# Shaping a nanobody against a DUF4433 protein

Our starting design was a nanobody modelled against a DUF4433 domain-containing protein from the Terrabacteria group, which it met with all three CDR loops and part of its framework. Every structure and binding change here was computed, not measured.

The target: MRLFHVSEEDSIDIFNPRIPERNDLDKSVGLVWAIDEQRLPNFLTPRNCPRITYHVGEKTSVKDKRVYFTTPDIKHVVIIESKWFEAMKNTSLFIYEFDPKDFELQDSIAGYYISKVRQIPIAKYIISDLFAALFERNVELRVVKNLWDISDRIKGTTLNWSICRMGYAQPRM

The starting nanobody: QVQLVESGGGLVQVGGSLRLSCVVSGSGFSDDDVGWYRQAPGKRREMVADIANDGNTNYAGSVKGRFTISRDNAKKTSYLQMNNVKPEDTGVYYCRLSGELQYWGQGTQVTVSS

We number each chain sequentially, without an antibody scheme. In CDR3, S98, G99 and Q102 hydrogen-bonded to the target's backbone between W161 and R165, while binder L101 nestled against target W33, F43 and Y112. On the flanks, binder D50 formed a salt bridge with target K155, and binder R45 with target D107.

## 1. D33→I

We began in CDR1, where D33→I was predicted to be advantageous. Both side chains rested against target M166. Isoleucine is a natural neighbour for methionine, but an unchanged partner hardly explained the gain, and contacts moved elsewhere too: binder D31 reached target Y168, for example. This became the working design.

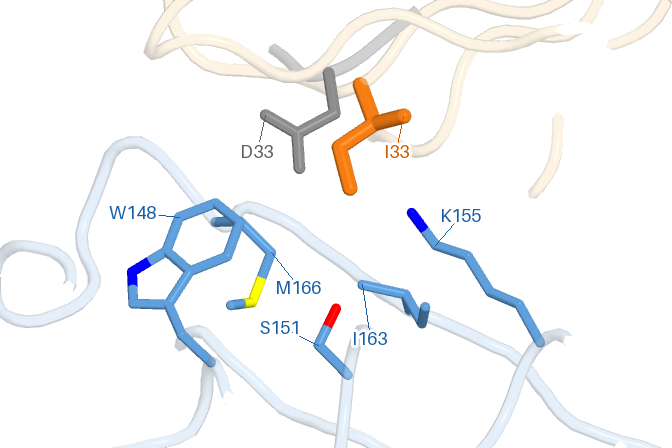
D33→I, with the old side chain gray, the new one orange, and target W148, K155, M166 and their neighbours blue. Dashes in these pictures mark polar contacts in a single prediction; some don't hold up in repeat predictions, and the text doesn't count them.

## 2. N58→K

In CDR2, N58→K was predicted to be tolerated, with no real change. The asparagine had only grazed target K155, whereas the lysine formed a salt bridge with target D152. Pairing charges costs them some of their surrounding water, which may have cancelled the benefit. We kept N58.

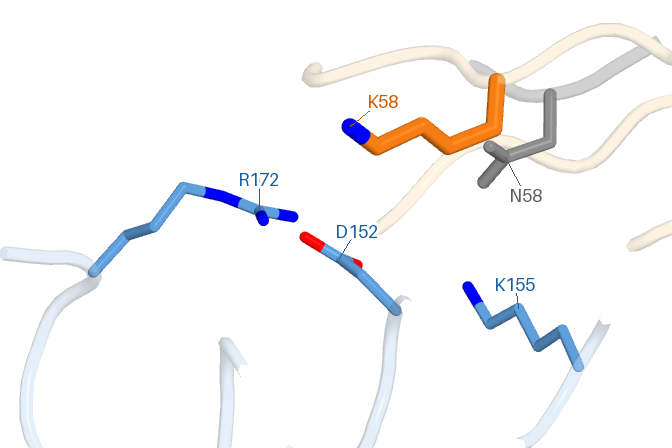
N58→K beside target D152, K155 and R172.

## 3. D50→L

D50→L was predicted to be severely damaging. The aspartate had paired with target K155, and with leucine there the nanobody could not be placed reliably. The target's lysine probably needed a charged partner, so D50 stayed.

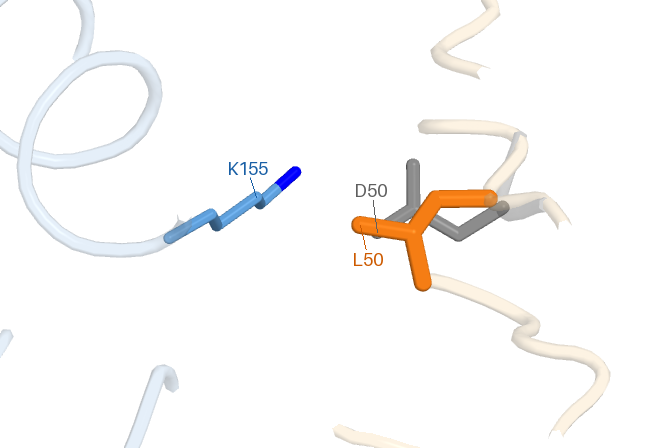
D50→L near target K155, with the variant laid onto the earlier pose.

## 4. T57→I + G99→S

Together, T57→I + G99→S were predicted to be advantageous. Binder position 57 had no lasting target contact before or after. In CDR3, G99 had by now only skimmed the target, whereas S99 made a backbone-to-backbone hydrogen bond with target R165. The pose shifted, bringing binder Y37 against target W161.

Serine is less flexible than glycine and may have steadied the loop, but we cannot divide the credit. Both mutations entered the working design.

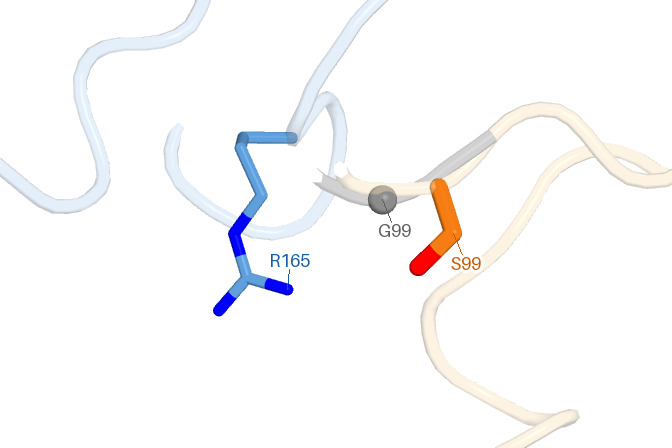
G99→S next to target R165.

## 5. L101→G

The prediction for L101→G was severe damage. This CDR3 leucine had lain against the aromatic rings of target W33, F43 and Y112. Glycine has no side chain to cover them, which probably explains why no dependable pose emerged. We retained leucine.

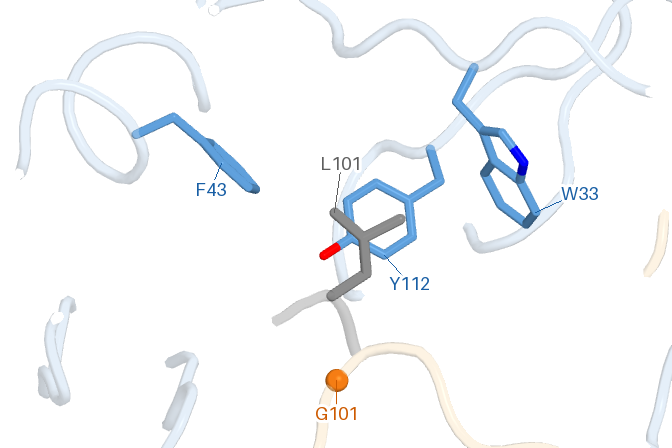
L101→G among target W33, F43 and Y112.

## 6. D31→S

Back in CDR1, D31→S was predicted to be tolerated and essentially neutral. The aspartate had brushed target M166 and G167, and the serine's backbone hydrogen-bonded to that of G167. Meanwhile, binder Q102 lost its packing against target Y112, perhaps an even trade. The working design kept D31.

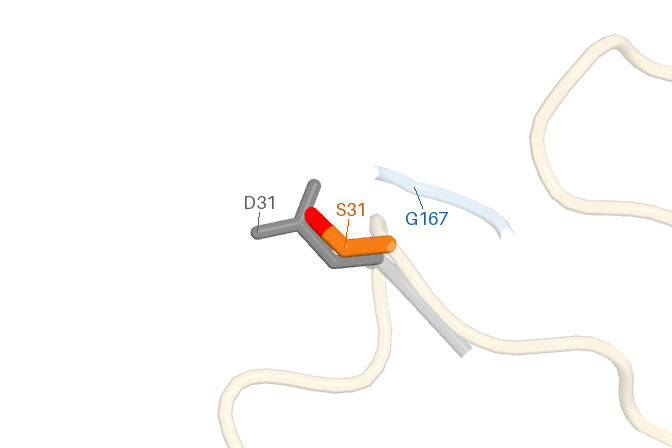
D31→S alongside target G167.

## 7. G28→F + L101→A

G28→F + L101→A was predicted to be highly damaging, and we left it behind. Binder G28 had made no stable contact, while L101 had filled the target's aromatic patch. The variant had no trustworthy pose. Alanine was plausibly too small for the patch, though a bulky phenylalanine in CDR1 could also have contributed.

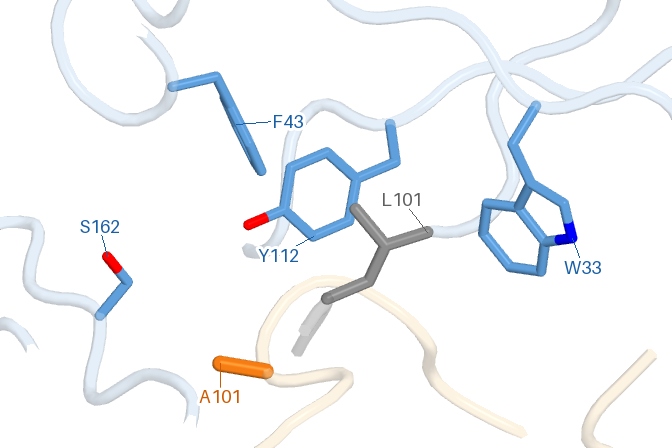
L101→A laid onto the earlier pose, with target W33, F43, Y112 and S162.

## 8. Q102→F

One step along CDR3, Q102→F was predicted to be severely damaging. The glutamine had fitted against target Y112, S162 and I163 and hydrogen-bonded to the I163 backbone. Phenylalanine brings more bulk and no amide, and either could explain why the binding mode became uncertain. Q102 remained.

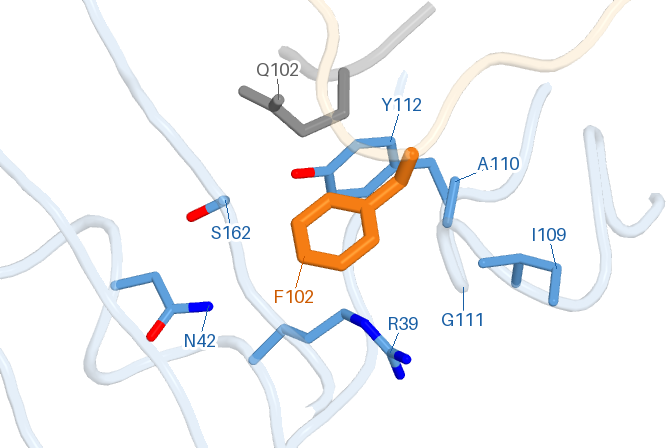
Q102→F laid onto the earlier pose, among target residues including R39, N42, Y112 and S162.

## 9. N58→K

On the current working design, N58→K was predicted to be strongly damaging. By now the asparagine hydrogen-bonded to target D152, and replacing it left no credible pose, so we kept it.

Recall that this mutation was neutral in design 2. The shift in design 4 had apparently given N58 a job that the longer lysine could not take over.

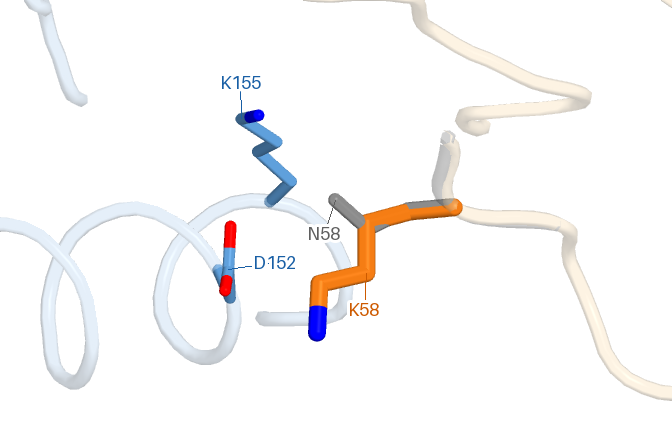
N58→K laid onto the earlier pose, near target D152 and K155.

## 10. N58→F

At the same position, N58→F was predicted to be very damaging. The ring leaned on target K155, but the hydrogen bond to target D152 was gone. The nanobody shifted, and its I33, Y37 and R44 lost their packing on target W148, W161 and T158, respectively. Nonpolar contact seemed a poor substitute here, and we dropped the mutation.

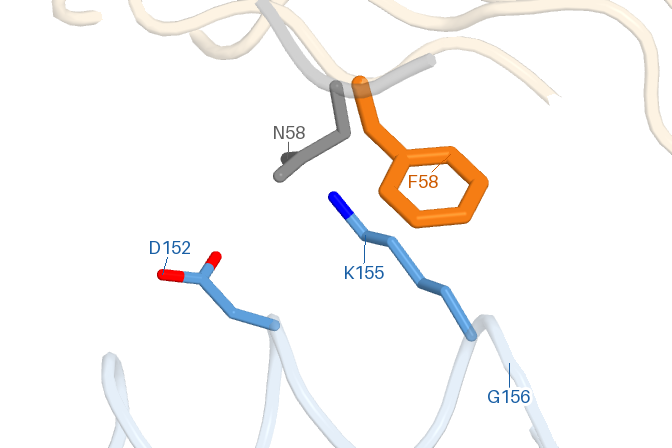
N58→F with target D152, K155 and G156.

## 11. N53→R + N58→Y

The CDR2 pair N53→R + N58→Y was predicted to be severely damaging and was not kept. N53 had lightly touched target W148, M166 and G167, while N58 had bonded to target D152. No reliable pose remained. Losing that bond would fit the previous two designs, but the arginine's share was unknown.

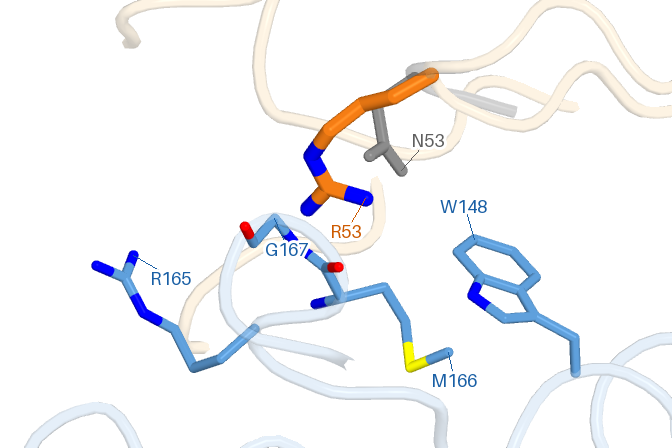
N53→R laid onto the earlier pose, beside target W148, R165, M166 and G167.

## 12. D31→S + L101→A

For D31→S + L101→A, the prediction was heavy damage. D31 had been at the fringe of the interface and L101 against the target's aromatic rings, and the variant found no convincing placement. Because D31→S alone was tolerated in this same background, shortening the leucine was the likelier cause. Neither mutation went forward.

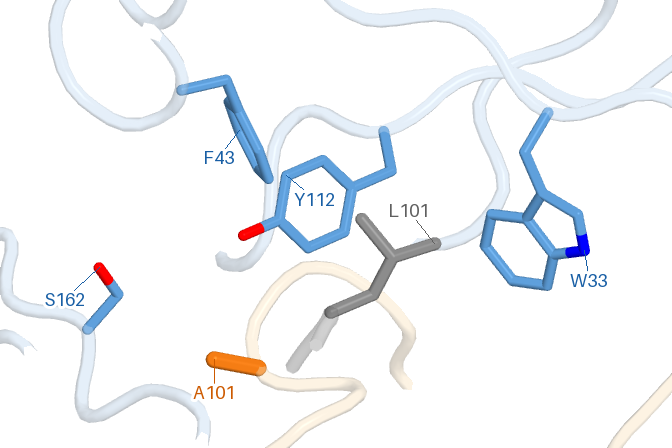
L101→A superimposed on the earlier pose, facing target W33, F43, Y112 and S162.

## 13. G55→E + L101→A

G55→E + L101→A was predicted to be highly damaging, leaving the working design unchanged. G55, in CDR2, had no persistent target contact, whereas trimming L101 again removed the bulk that had met the aromatic patch. The pose was uncertain, as in every design that shortened this leucine, but we could not separate the two effects.

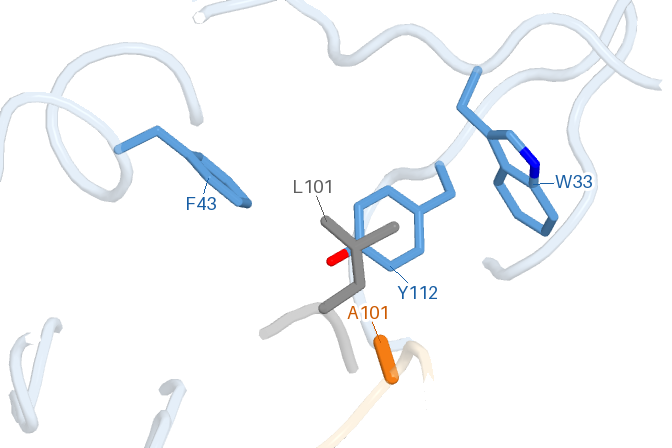
L101→A with target W33, F43 and Y112.

## 14. I33→F

In CDR1, I33→F was predicted to be damaging. Isoleucine had touched target W148 and M166, and phenylalanine kept both while also reaching target K155 and I163. So more contact was no guarantee of better predicted binding. Perhaps the ring crowded residues that CDR2 and CDR3 also used. We set it aside.

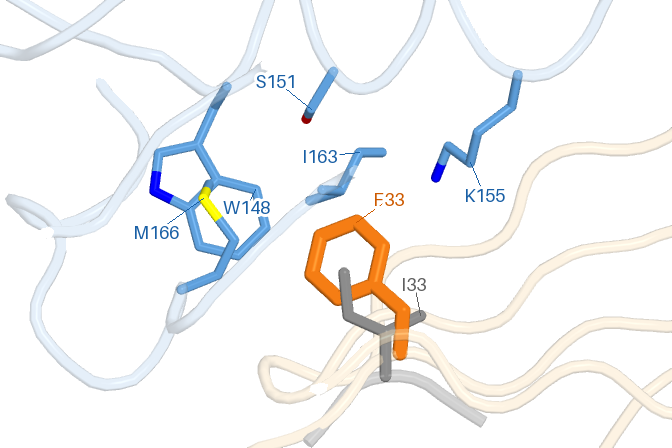
I33→F amid target W148, S151, K155, I163 and M166.

## 15. I33→D

I33→D, restoring the original residue, was predicted to be advantageous. Aspartate kept the contact with target W148 but let go of target M166. In CDR3, S98 and Q102 gained hydrogen bonds to the backbone of target I163 and W161, respectively, although other contacts were lost, including binder E100's salt bridge with target R165.

Notice that this reversed design 1. With I57 and S99 present, aspartate may have let CDR3 settle better along the target's strand. This became the working design.

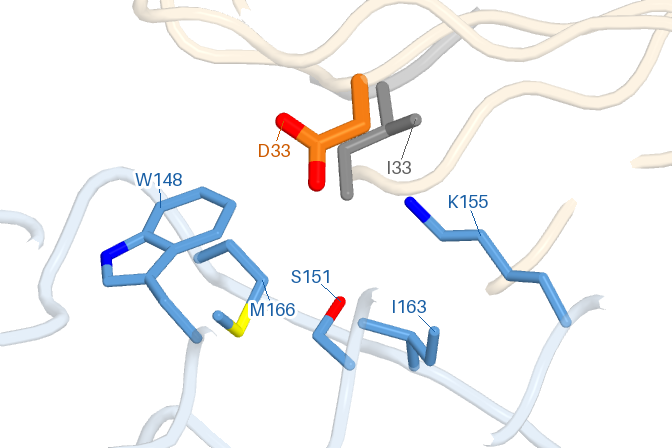
I33→D amid target W148, S151, K155, I163 and M166.

## 16. G55→E

On its own, G55→E was predicted to be severely damaging. Neither residue held a steady target contact, yet binder D54 lost its salt bridge with target R172, and binder D50 its packing against target K155. Glycine may have allowed a turn that CDR2 needed, or the added charge may have disturbed neighbouring D54. Either way, design 13 may have carried two liabilities. We kept G55.

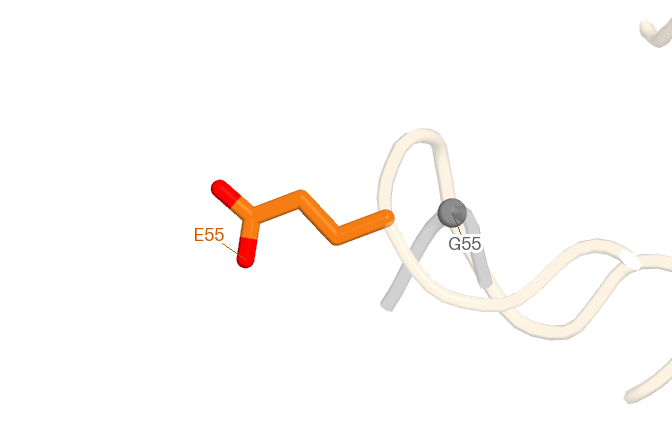
G55→E, with the old binder laid onto the new pose and no target residue close enough to draw.

## 17. D31→S + S98→D

D31→S + S98→D was predicted to be damaging. Binder S31 again bonded to the backbone of target G167, but binder D98 merely rested against target I163, where serine had hydrogen-bonded to the backbone. A charged aspartate side chain cannot donate a hydrogen bond as serine's does. That was a plausible cause, since D31→S had been tolerated in an earlier background. We adopted neither.

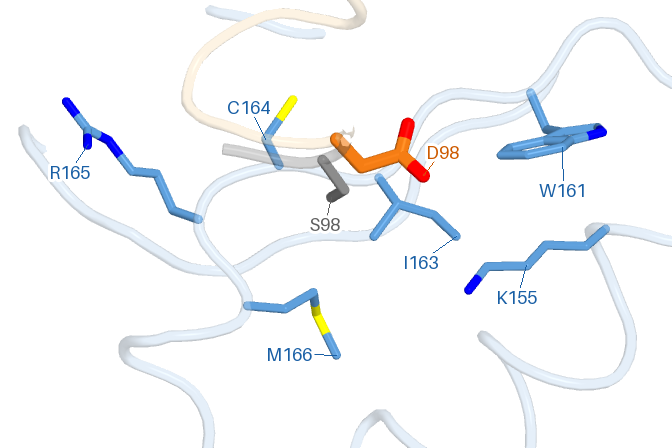
S98→D near target residues including W161, I163, R165 and M166.

## 18. D33→I + S98→D

The combination D33→I + S98→D was predicted to be damaging and was not retained. Binder I33 spread across target W148, M166 and G167, while position 98 exchanged its bond to target I163 for bonds to the backbone of target R165 and M166. Farther away, binder R45 lost its salt bridge with target D107. Design 15 had already favored aspartate over isoleucine at position 33, so we could not blame S98→D alone.

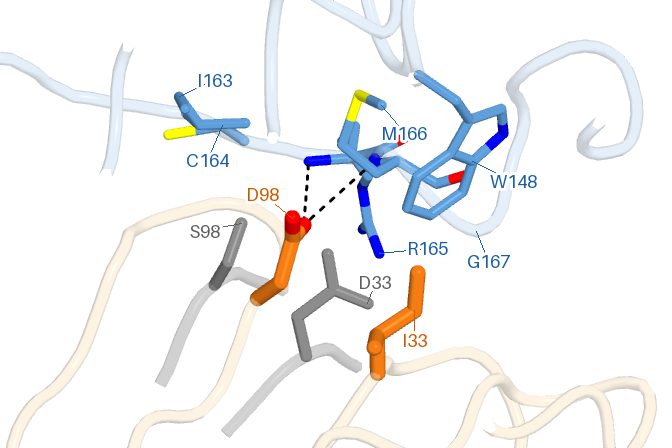
S98→D + D33→I with target W148 and I163 through G167.

## The final design and what this target wants

The best was design 15, predicted to bind far better than the start while differing from it only by T57→I + G99→S.

Its sequence: QVQLVESGGGLVQVGGSLRLSCVVSGSGFSDDDVGWYRQAPGKRREMVADIANDGNINYAGSVKGRFTISRDNAKKTSYLQMNNVKPEDTGVYYCRLSSELQYWGQGTQVTVSS

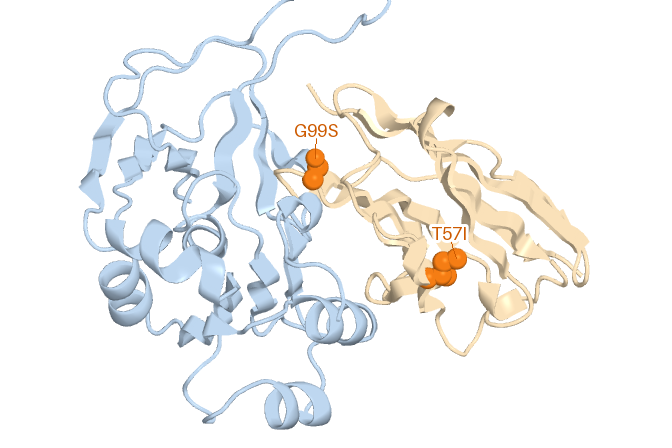
The final complex, with the target pale blue, the binder pale orange, and side chains that differ from the start as orange spheres.

So what should we take away? The predictions favored a CDR3 hydrogen-bonded along the target's backbone from W161 to R165, using serines at 98 and 99 and glutamine at 102. S99 was only ever tested together with I57. They also favored a substantial hydrophobic side chain, leucine, at binder position 101 against target F43 and Y112.

In CDR2, they favored polar partners: D50 for target K155, D54 for target R172 and N58 for target D152, with glycine kept at 55. Framework Y37, R45 and W104 supported the modelled interface at target W161, D107 and Q106, although they were never varied.

The predictions argued against shrinking binder L101, making D50 nonpolar, placing aromatic rings at 33, 58 or 102, and adding an acid at 55 or, less certainly, 98. At 33 and 58, the preference depended on the rest of the nanobody, with aspartate and asparagine favored once I57 and S99 were present. When a pose shifts, earlier choices are worth testing again.